# Minibinder substitutions against mannose-6-phosphate isomerase

The starting design was a 93-residue minibinder that rested its second and third helices against a patch made mostly of loops on mannose-6-phosphate isomerase from Synechococcales. All structures and outcomes were computed rather than measured, so every statement about binding is a prediction drawn from a modelled interface.

Target sequence: MALETRQNRPWGWFEILGAADGYLVKRLCIHAGQRISLQRHNHRDEHWLVVAGQGELECDGQVIVAGPGTSLAVPRRAVHRISAGASDLILVEVQLGAPLSETDIERLADDYGRSIP

Starting binder sequence: SELERKFDEVERQLEELREQNKRDAREAETEEAREVFENIERGAARILRLLRKLMRAGEPSEERLRDAQEGVASVRRRRAEYKEQFAEEARNR

Structure prediction before any mutation:
Amino acid sequence: MALETRQNRPWGWFEILGAADGYLVKRLCIHAGQRISLQRHNHRDEHWLVVAGQGELECDGQVIVAGPGTSLAVPRRAVHRISAGASDLILVEVQLGAPLSETDIERLADDYGRSIP
Amino acid sequence: SELERKFDEVERQLEELREQNKRDAREAETEEAREVFENIERGAARILRLLRKLMRAGEPSEERLRDAQEGVASVRRRRAEYKEQFAEEARNR
Repeated sequence: MALETRQNRPWGWFEILGAADGYLVKRLCIHAGQRISLQRHNHRDEHWLVVAGQGELECDGQVIVAGPGTSLAVPRRAVHRISAGASDLILVEVQLGAPLSETDIERLADDYGRSIP
Repeated sequence: SELERKFDEVERQLEELREQNKRDAREAETEEAREVFENIERGAARILRLLRKLMRAGEPSEERLRDAQEGVASVRRRRAEYKEQFAEEARNR
């Protein structure tokens, strides 16, 4: 229900579902035709599980077609991107690391003009 | 074919949505609103490019049609929600 606060982004939104020392769980929605920035993180690994929709998962130059049930592990410092296809893509992401921070991000390419601070 | 005809309909709907969002961006009263409608238009344009690539490759299917129809619905919903949000904000200024 409306117990979770969505954080809007130009590509869609995410919600933090839970967090404790060393891990954080998000649900992400990437709207049809949108994609997150090409990015990497210094202090966390990510694990993705697609729960709805179709799209592509990219990690270190390898691109896989993704649908419900597709999963991928993203080691820290791996360059990655998630792209939605013709429908909204919904996935769960588990972050593992310390410290976990929303500012631990290096954007290498971005459709929305956020690449360089 | 009937499948192709349904994809043609989806393409027309996406082109219509692109034009609607271009107009919304031009008429926007704030930079925030302009950027939102430009982003929605960009997403619809990408969906259209994906569908055209699919059709050229000879890979249409009922499942891909359903995905495309869901994409149209998503674009329409987001446009409507943001139009309501910005109208509400203008009233509460």

On binder helix 2, Asn39 made a backbone hydrogen bond to target Gln34 and lay against target Tyr112. Binder Arg46 hydrogen-bonded to the backbone of target Gly33 and formed a salt bridge with target Asp111, while sitting close to the like charge of target Arg35. Binder Ile47 covered target Ala32, Gly33 and Ala86, and binder Leu50 rested on target Gly85. On helix 3, Gly71 shared a backbone-to-backbone hydrogen bond with target Ala86, while Ser74 and Arg78 hydrogen-bonded to target Asp88 and His31, respectively. All substitutions below were made in the binder.

Candidate 1. Ile47Tyr sharply decreased predicted affinity relative to the starting design. The isoleucine on helix 2 had fitted against target Ala32, Gly33 and Ala86, whereas the tyrosine variant could not be placed reliably. These small residues probably brought the target backbone too close to the helix to leave room for an aromatic ring.

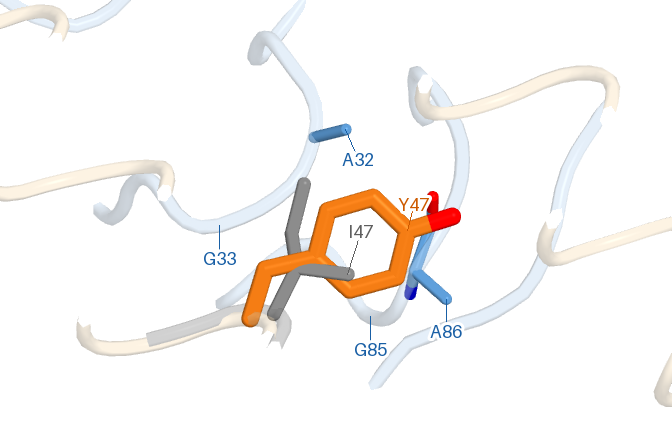
Ile47Tyr laid onto the earlier pose, with the old side chain in gray, the new one in orange, and target Ala32, Gly33, Gly85 and Ala86 in blue. Dashes in these pictures mark polar contacts in a single prediction; the discussion ignores those that don't recur across predictions.

Candidate 2. With Asp67Trp/Ala68Leu, the modelled interface improved, and the pair was carried forward in a new running best. Both original helix 3 residues had only grazed the target. Now Trp67 lay against target Gln54 and Leu68 against target Ala86, which binder Leu50 also reached. The larger, less polar side chains plausibly buried surface that had been loosely covered, although neither substitution was tested alone.

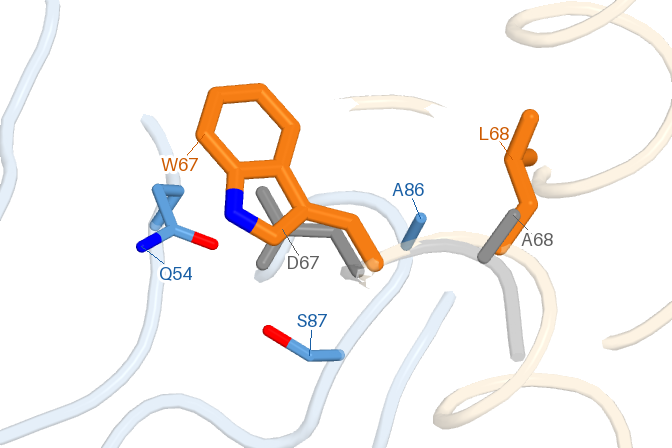
Asp67Trp/Ala68Leu beside target Gln54, Ala86 and Ser87.

Candidate 3. Ile47Val was expected to hurt binding compared with the new running best. Isoleucine had contacted target Ala32 and Ala86, but valine kept only Ala86, and the binder took up a different pose. Valine has the same branching with one carbon fewer, so it may have been too short to bridge the two target loops.

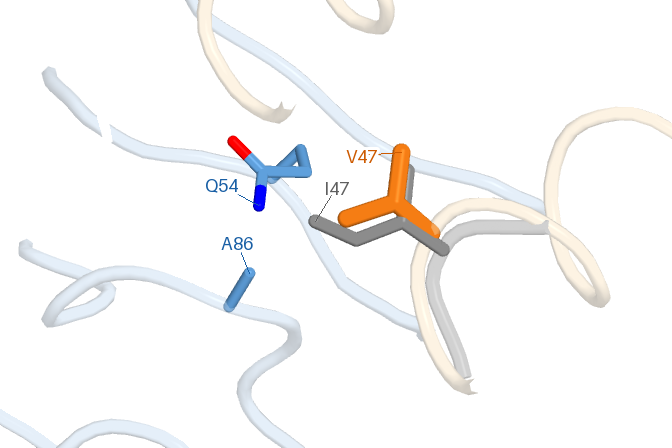
Ile47Val near target Gln54 and Ala86, with the old binder laid onto the new pose.

Candidate 4. Asn39Ile lowered predicted affinity. This helix 2 position kept its backbone hydrogen bond to target Gln34 and its contact with Tyr112, and it even added one with target Pro10. Elsewhere, binder Arg42 lost its contact with target Asp111. That loss may have outweighed the extra nonpolar packing, or the site may simply have suited a polar amide better.

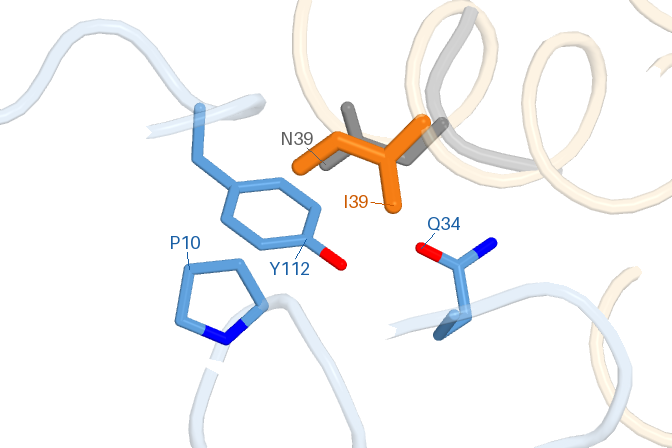
Asn39Ile among target Pro10, Gln34 and Tyr112.

Candidate 5. Under Arg42Phe/Gly71Gln, the modelled interface deteriorated severely, and no dependable pose emerged. Arg42 on helix 2 had touched target Asp111, while Gly71 on helix 3 had bonded to the backbone of target Ala86. Phenylalanine removed a positive charge beside an acidic residue, and glutamine added bulk where two backbones met. Either could have been responsible.

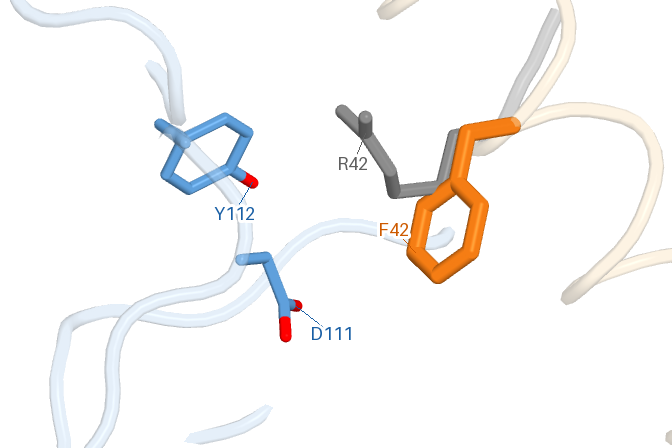
Arg42Phe laid onto the earlier pose beside target Asp111 and Tyr112.

Candidate 6. Ile47Leu produced a large decrease in predicted affinity. Where isoleucine had nestled against target Ala32 and Ala86, leucine left the binder without a trustworthy placement. The two side chains are equal in size but branch at different carbons, which suggested that shape mattered here as well as hydrophobicity.

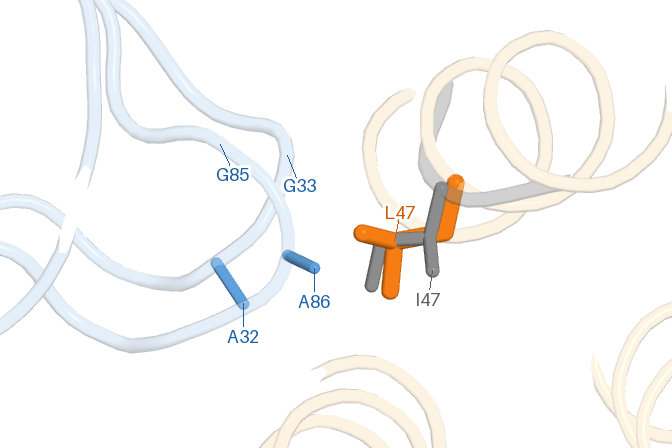
Ile47Leu with target Ala32, Gly33, Gly85 and Ala86.

Candidate 7. Leu50Met increased predicted affinity and joined Trp67 and Leu68 in the running best. Both the old and the new helix 2 side chain lay on target Gly85 and Ala86, so no new partner accounted for the gain. The unbranched, flexible methionine may have followed the contour of this loop more closely.

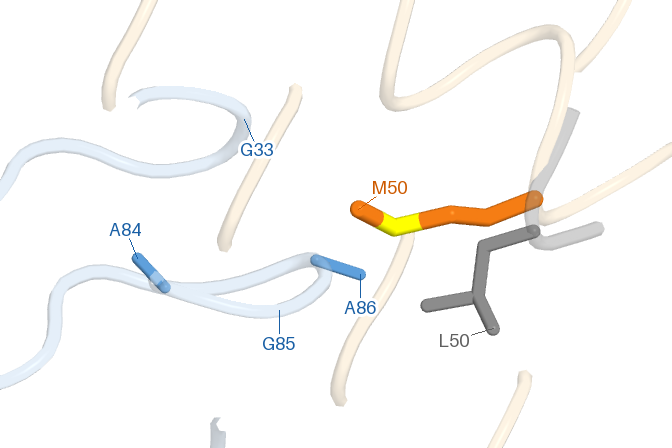
Leu50Met next to target Gly33, Ala84, Gly85 and Ala86.

Candidate 8. Predicted affinity fell with Glu70Asn. The glutamate on helix 3 had only brushed target Ser87, and the asparagine made equally marginal contact with Ala86 and Ser87, so the contacts did not explain the result. Asparagine is generally less favorable in a helix than glutamate, which offered one possible reason.

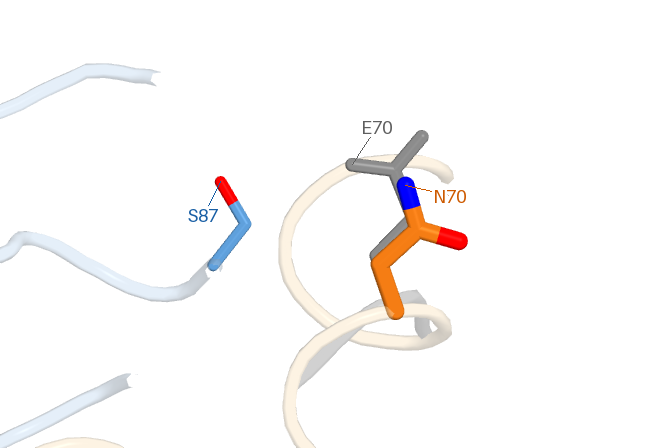
Glu70Asn beside target Ser87.

Candidate 9. Arg46Ile was expected to hurt binding greatly. The arginine on helix 2 had lain against target Gly33 and hydrogen-bonded to its backbone. Isoleucine, whose side chain cannot form that bond, instead met target Ala84 and Gly85 in an altered pose. The arginine had apparently helped to position the binder, a benefit that seemed to exceed any repulsion from nearby target Arg35.

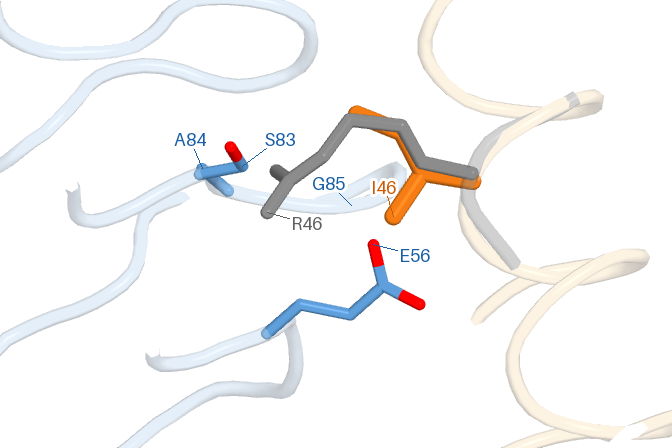
Arg46Ile near target Glu56, Ser83, Ala84 and Gly85, with the old binder laid onto the new pose.

Candidate 10. The modelled interface deteriorated with Ile47Leu/Pro60Ala. This time Leu47 retained the isoleucine's contacts with target Ala32 and Ala86, while position 60, in a binder loop, had no consistent contact before or after. The result again fitted a preference for isoleucine's shape. The loss was smaller than in candidate 6, but both Met50 and Ala60 were now present, so the difference could not be assigned to either.

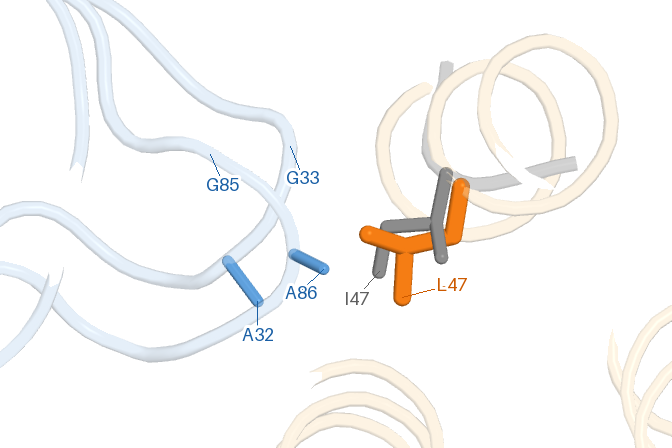
Ile47Leu facing target Ala32, Gly33, Gly85 and Ala86.

Candidate 11. Trp67Tyr/Leu68Ile decreased predicted affinity. Tyr67 kept the contact with target Gln54, extended to Ala86 and Ser87, and hydrogen-bonded to the Ala86 backbone. Ile68, however, only skimmed target Ala86, where leucine had been well seated. Looser packing at position 68 or loss of the larger ring at 67 may have cost more than the new contacts returned.

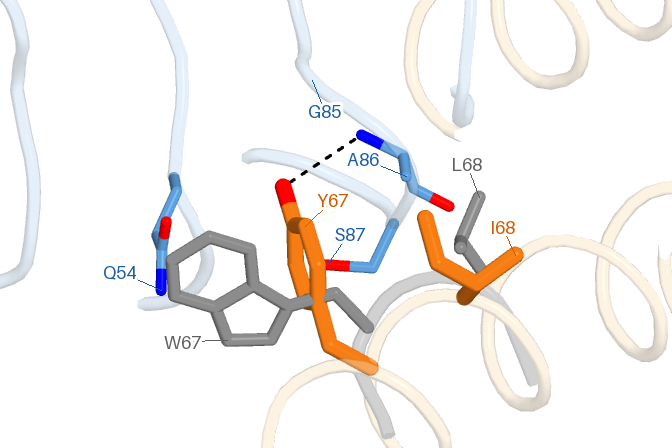
Trp67Tyr/Leu68Ile alongside target Gln54, Gly85, Ala86 and Ser87.

Candidate 12. With Gly43Asn/Tyr82Pro, predicted affinity dropped steeply, and the binder's position became uncertain. Gly43 on helix 2 had been in faint contact with target Ala32, Gly33 and Gln34, as had Tyr82 on helix 3 with target Asn8. Asparagine could have crowded the target loop, and proline, which lacks a backbone amide hydrogen, could have disrupted helix 3. The two effects were not separated.

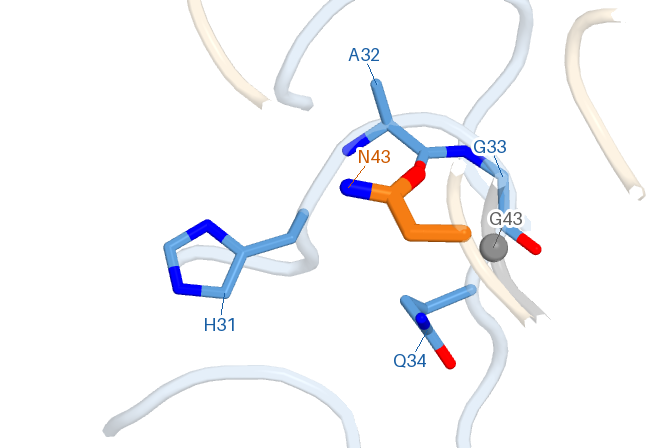
Gly43Asn laid onto the earlier pose near target His31, Ala32, Gly33 and Gln34.

Candidate 13. Arg46Gln made the modelled interface deteriorate markedly. The arginine's packing and hydrogen bond at target Gly33 disappeared, and the glutamine settled on target Gly85 as the pose changed. Together with candidate 9, this suggested that polarity alone was insufficient and that arginine's reach, charge or both were important.

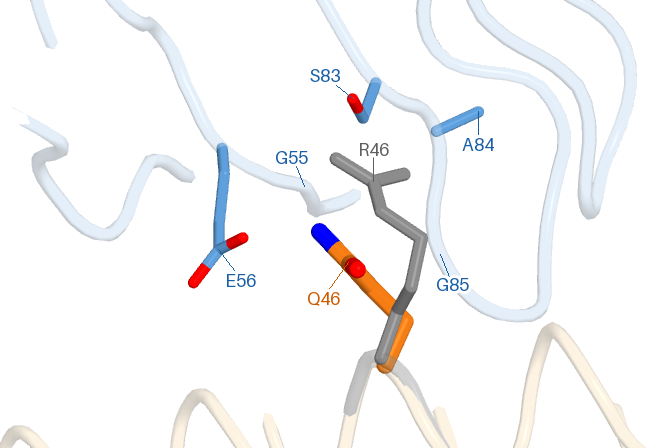
Arg46Gln near target Gly55, Glu56, Ser83, Ala84 and Gly85, with the old binder laid onto the new pose.

Candidate 14. Gly43Ser/Ile47Leu was expected to hurt binding substantially. Unlike the glycine, Ser43 hydrogen-bonded to target Gln34 and to the backbone of target Ala32. Leu47 still met target Ala32 and Ala86, but binder Arg42 came away from target Asp111. Because Ile47Leu had already fared poorly alone, serine could not be singled out, although its new bonds were evidently not enough to rescue the pair.

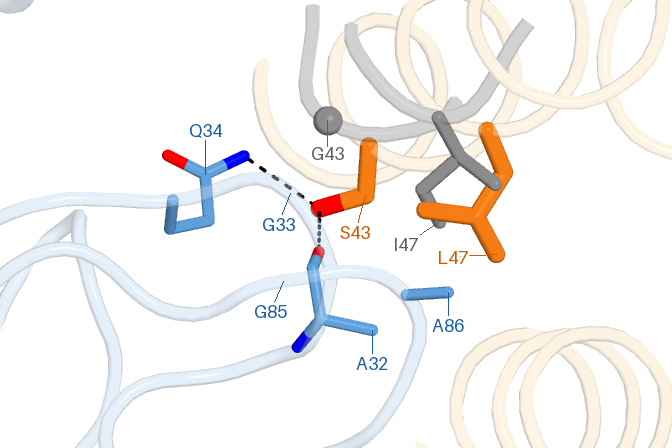
Gly43Ser/Ile47Leu with target Ala32, Gly33, Gln34, Gly85 and Ala86.

Candidate 15. Asn39Phe/Arg46Gln greatly decreased predicted affinity. In a changed pose, Phe39 lay on target Gly33, replacing the asparagine's contacts with target Gln34 and Tyr112. Gln46 lacked the arginine's bond to Gly33 and scarcely reached target Glu56, Ala84 and Gly85. Arg46Gln alone had caused a large predicted loss, so the phenylalanine's share remained unclear.

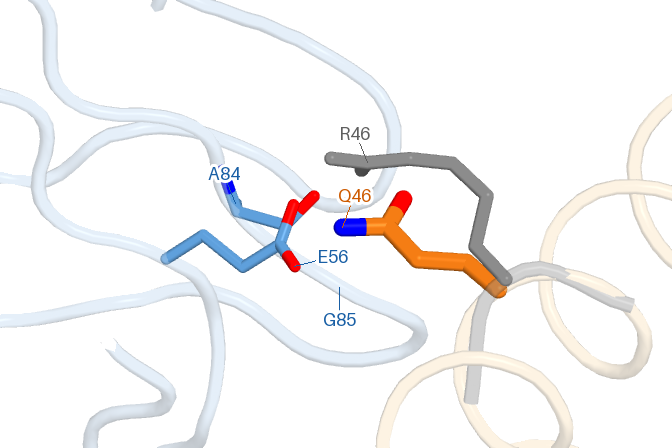
Arg46Gln near target Glu56, Ala84 and Gly85, with the old binder laid onto the new pose.

Candidate 16. With Arg77Tyr, the modelled interface deteriorated. The arginine on helix 3 had been at the edge of contact with target Asp88, and the tyrosine found no stable partner. Opposite charges attract even without close packing, so the neutral ring may have removed a useful electrostatic interaction.

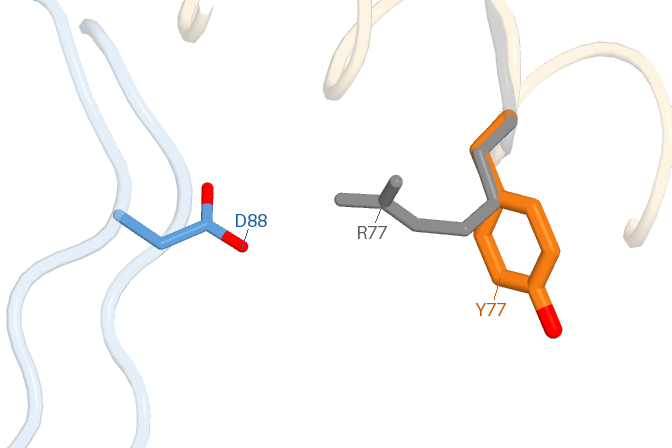
Arg77Tyr near target Asp88.

Candidate 17. Leu68Tyr was expected to help binding and entered the running best. Like the leucine, the tyrosine on helix 3 rested on target Ala86, while binder Met50 gave up its own contact with that residue. The broad ring may have covered the alanine more effectively, though the contacts alone did not establish why it was preferred.

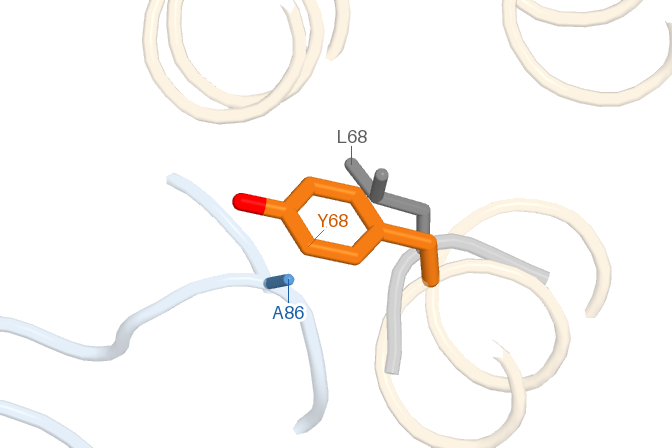
Leu68Tyr beside target Ala86.

The best design overall was candidate 17, which carried Leu50Met/Asp67Trp/Ala68Tyr relative to the start. Its predicted affinity was far higher than that of the starting design, and its interface was modelled with confidence.

Final binder sequence: SELERKFDEVERQLEELREQNKRDAREAETEEAREVFENIERGAARILRMLRKLMRAGEPSEERLRWYQEGVASVRRRRAEYKEQFAEEARNR

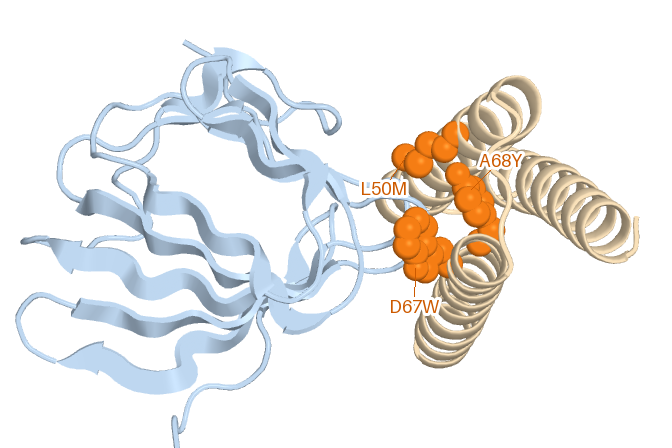
The whole final complex, with the target in pale blue, the binder in pale orange, and the side chains from Leu50Met/Asp67Trp/Ala68Tyr as orange spheres.

The predictions favored a binder that fitted closely over two target loops, one around Ala32 and Gly33 and the other around Gly85 and Ala86. On helix 2, they called for the long, charged Arg46, which bonded to the backbone of target Gly33 and paired with target Asp111 in the final model. They also preferred isoleucine at 47 to smaller, aromatic or differently branched residues, flexible methionine at 50 to leucine, and polar asparagine at 39 to isoleucine.

On helix 3, the favored combination had large aromatic side chains at 67 and 68, covering target Gln54 and Ala86. Binder Gly71 kept its backbone bond to Ala86, and the positive Arg77 formed a salt bridge with target Asp88 in the final model. Binder Ser74 and Arg78 contacted target Asp88 and His31 but were never varied.

The clearest changes to avoid were replacements of Arg46 or Ile47. Adding side chains at Gly43 or Gly71, replacing Arg42 and putting proline into helix 3 also looked unfavorable, though that evidence came only from paired substitutions. Extra contacts or hydrogen bonds did not raise predicted affinity in the candidates that also lost the Arg42 contact or loosened the packing at position 68.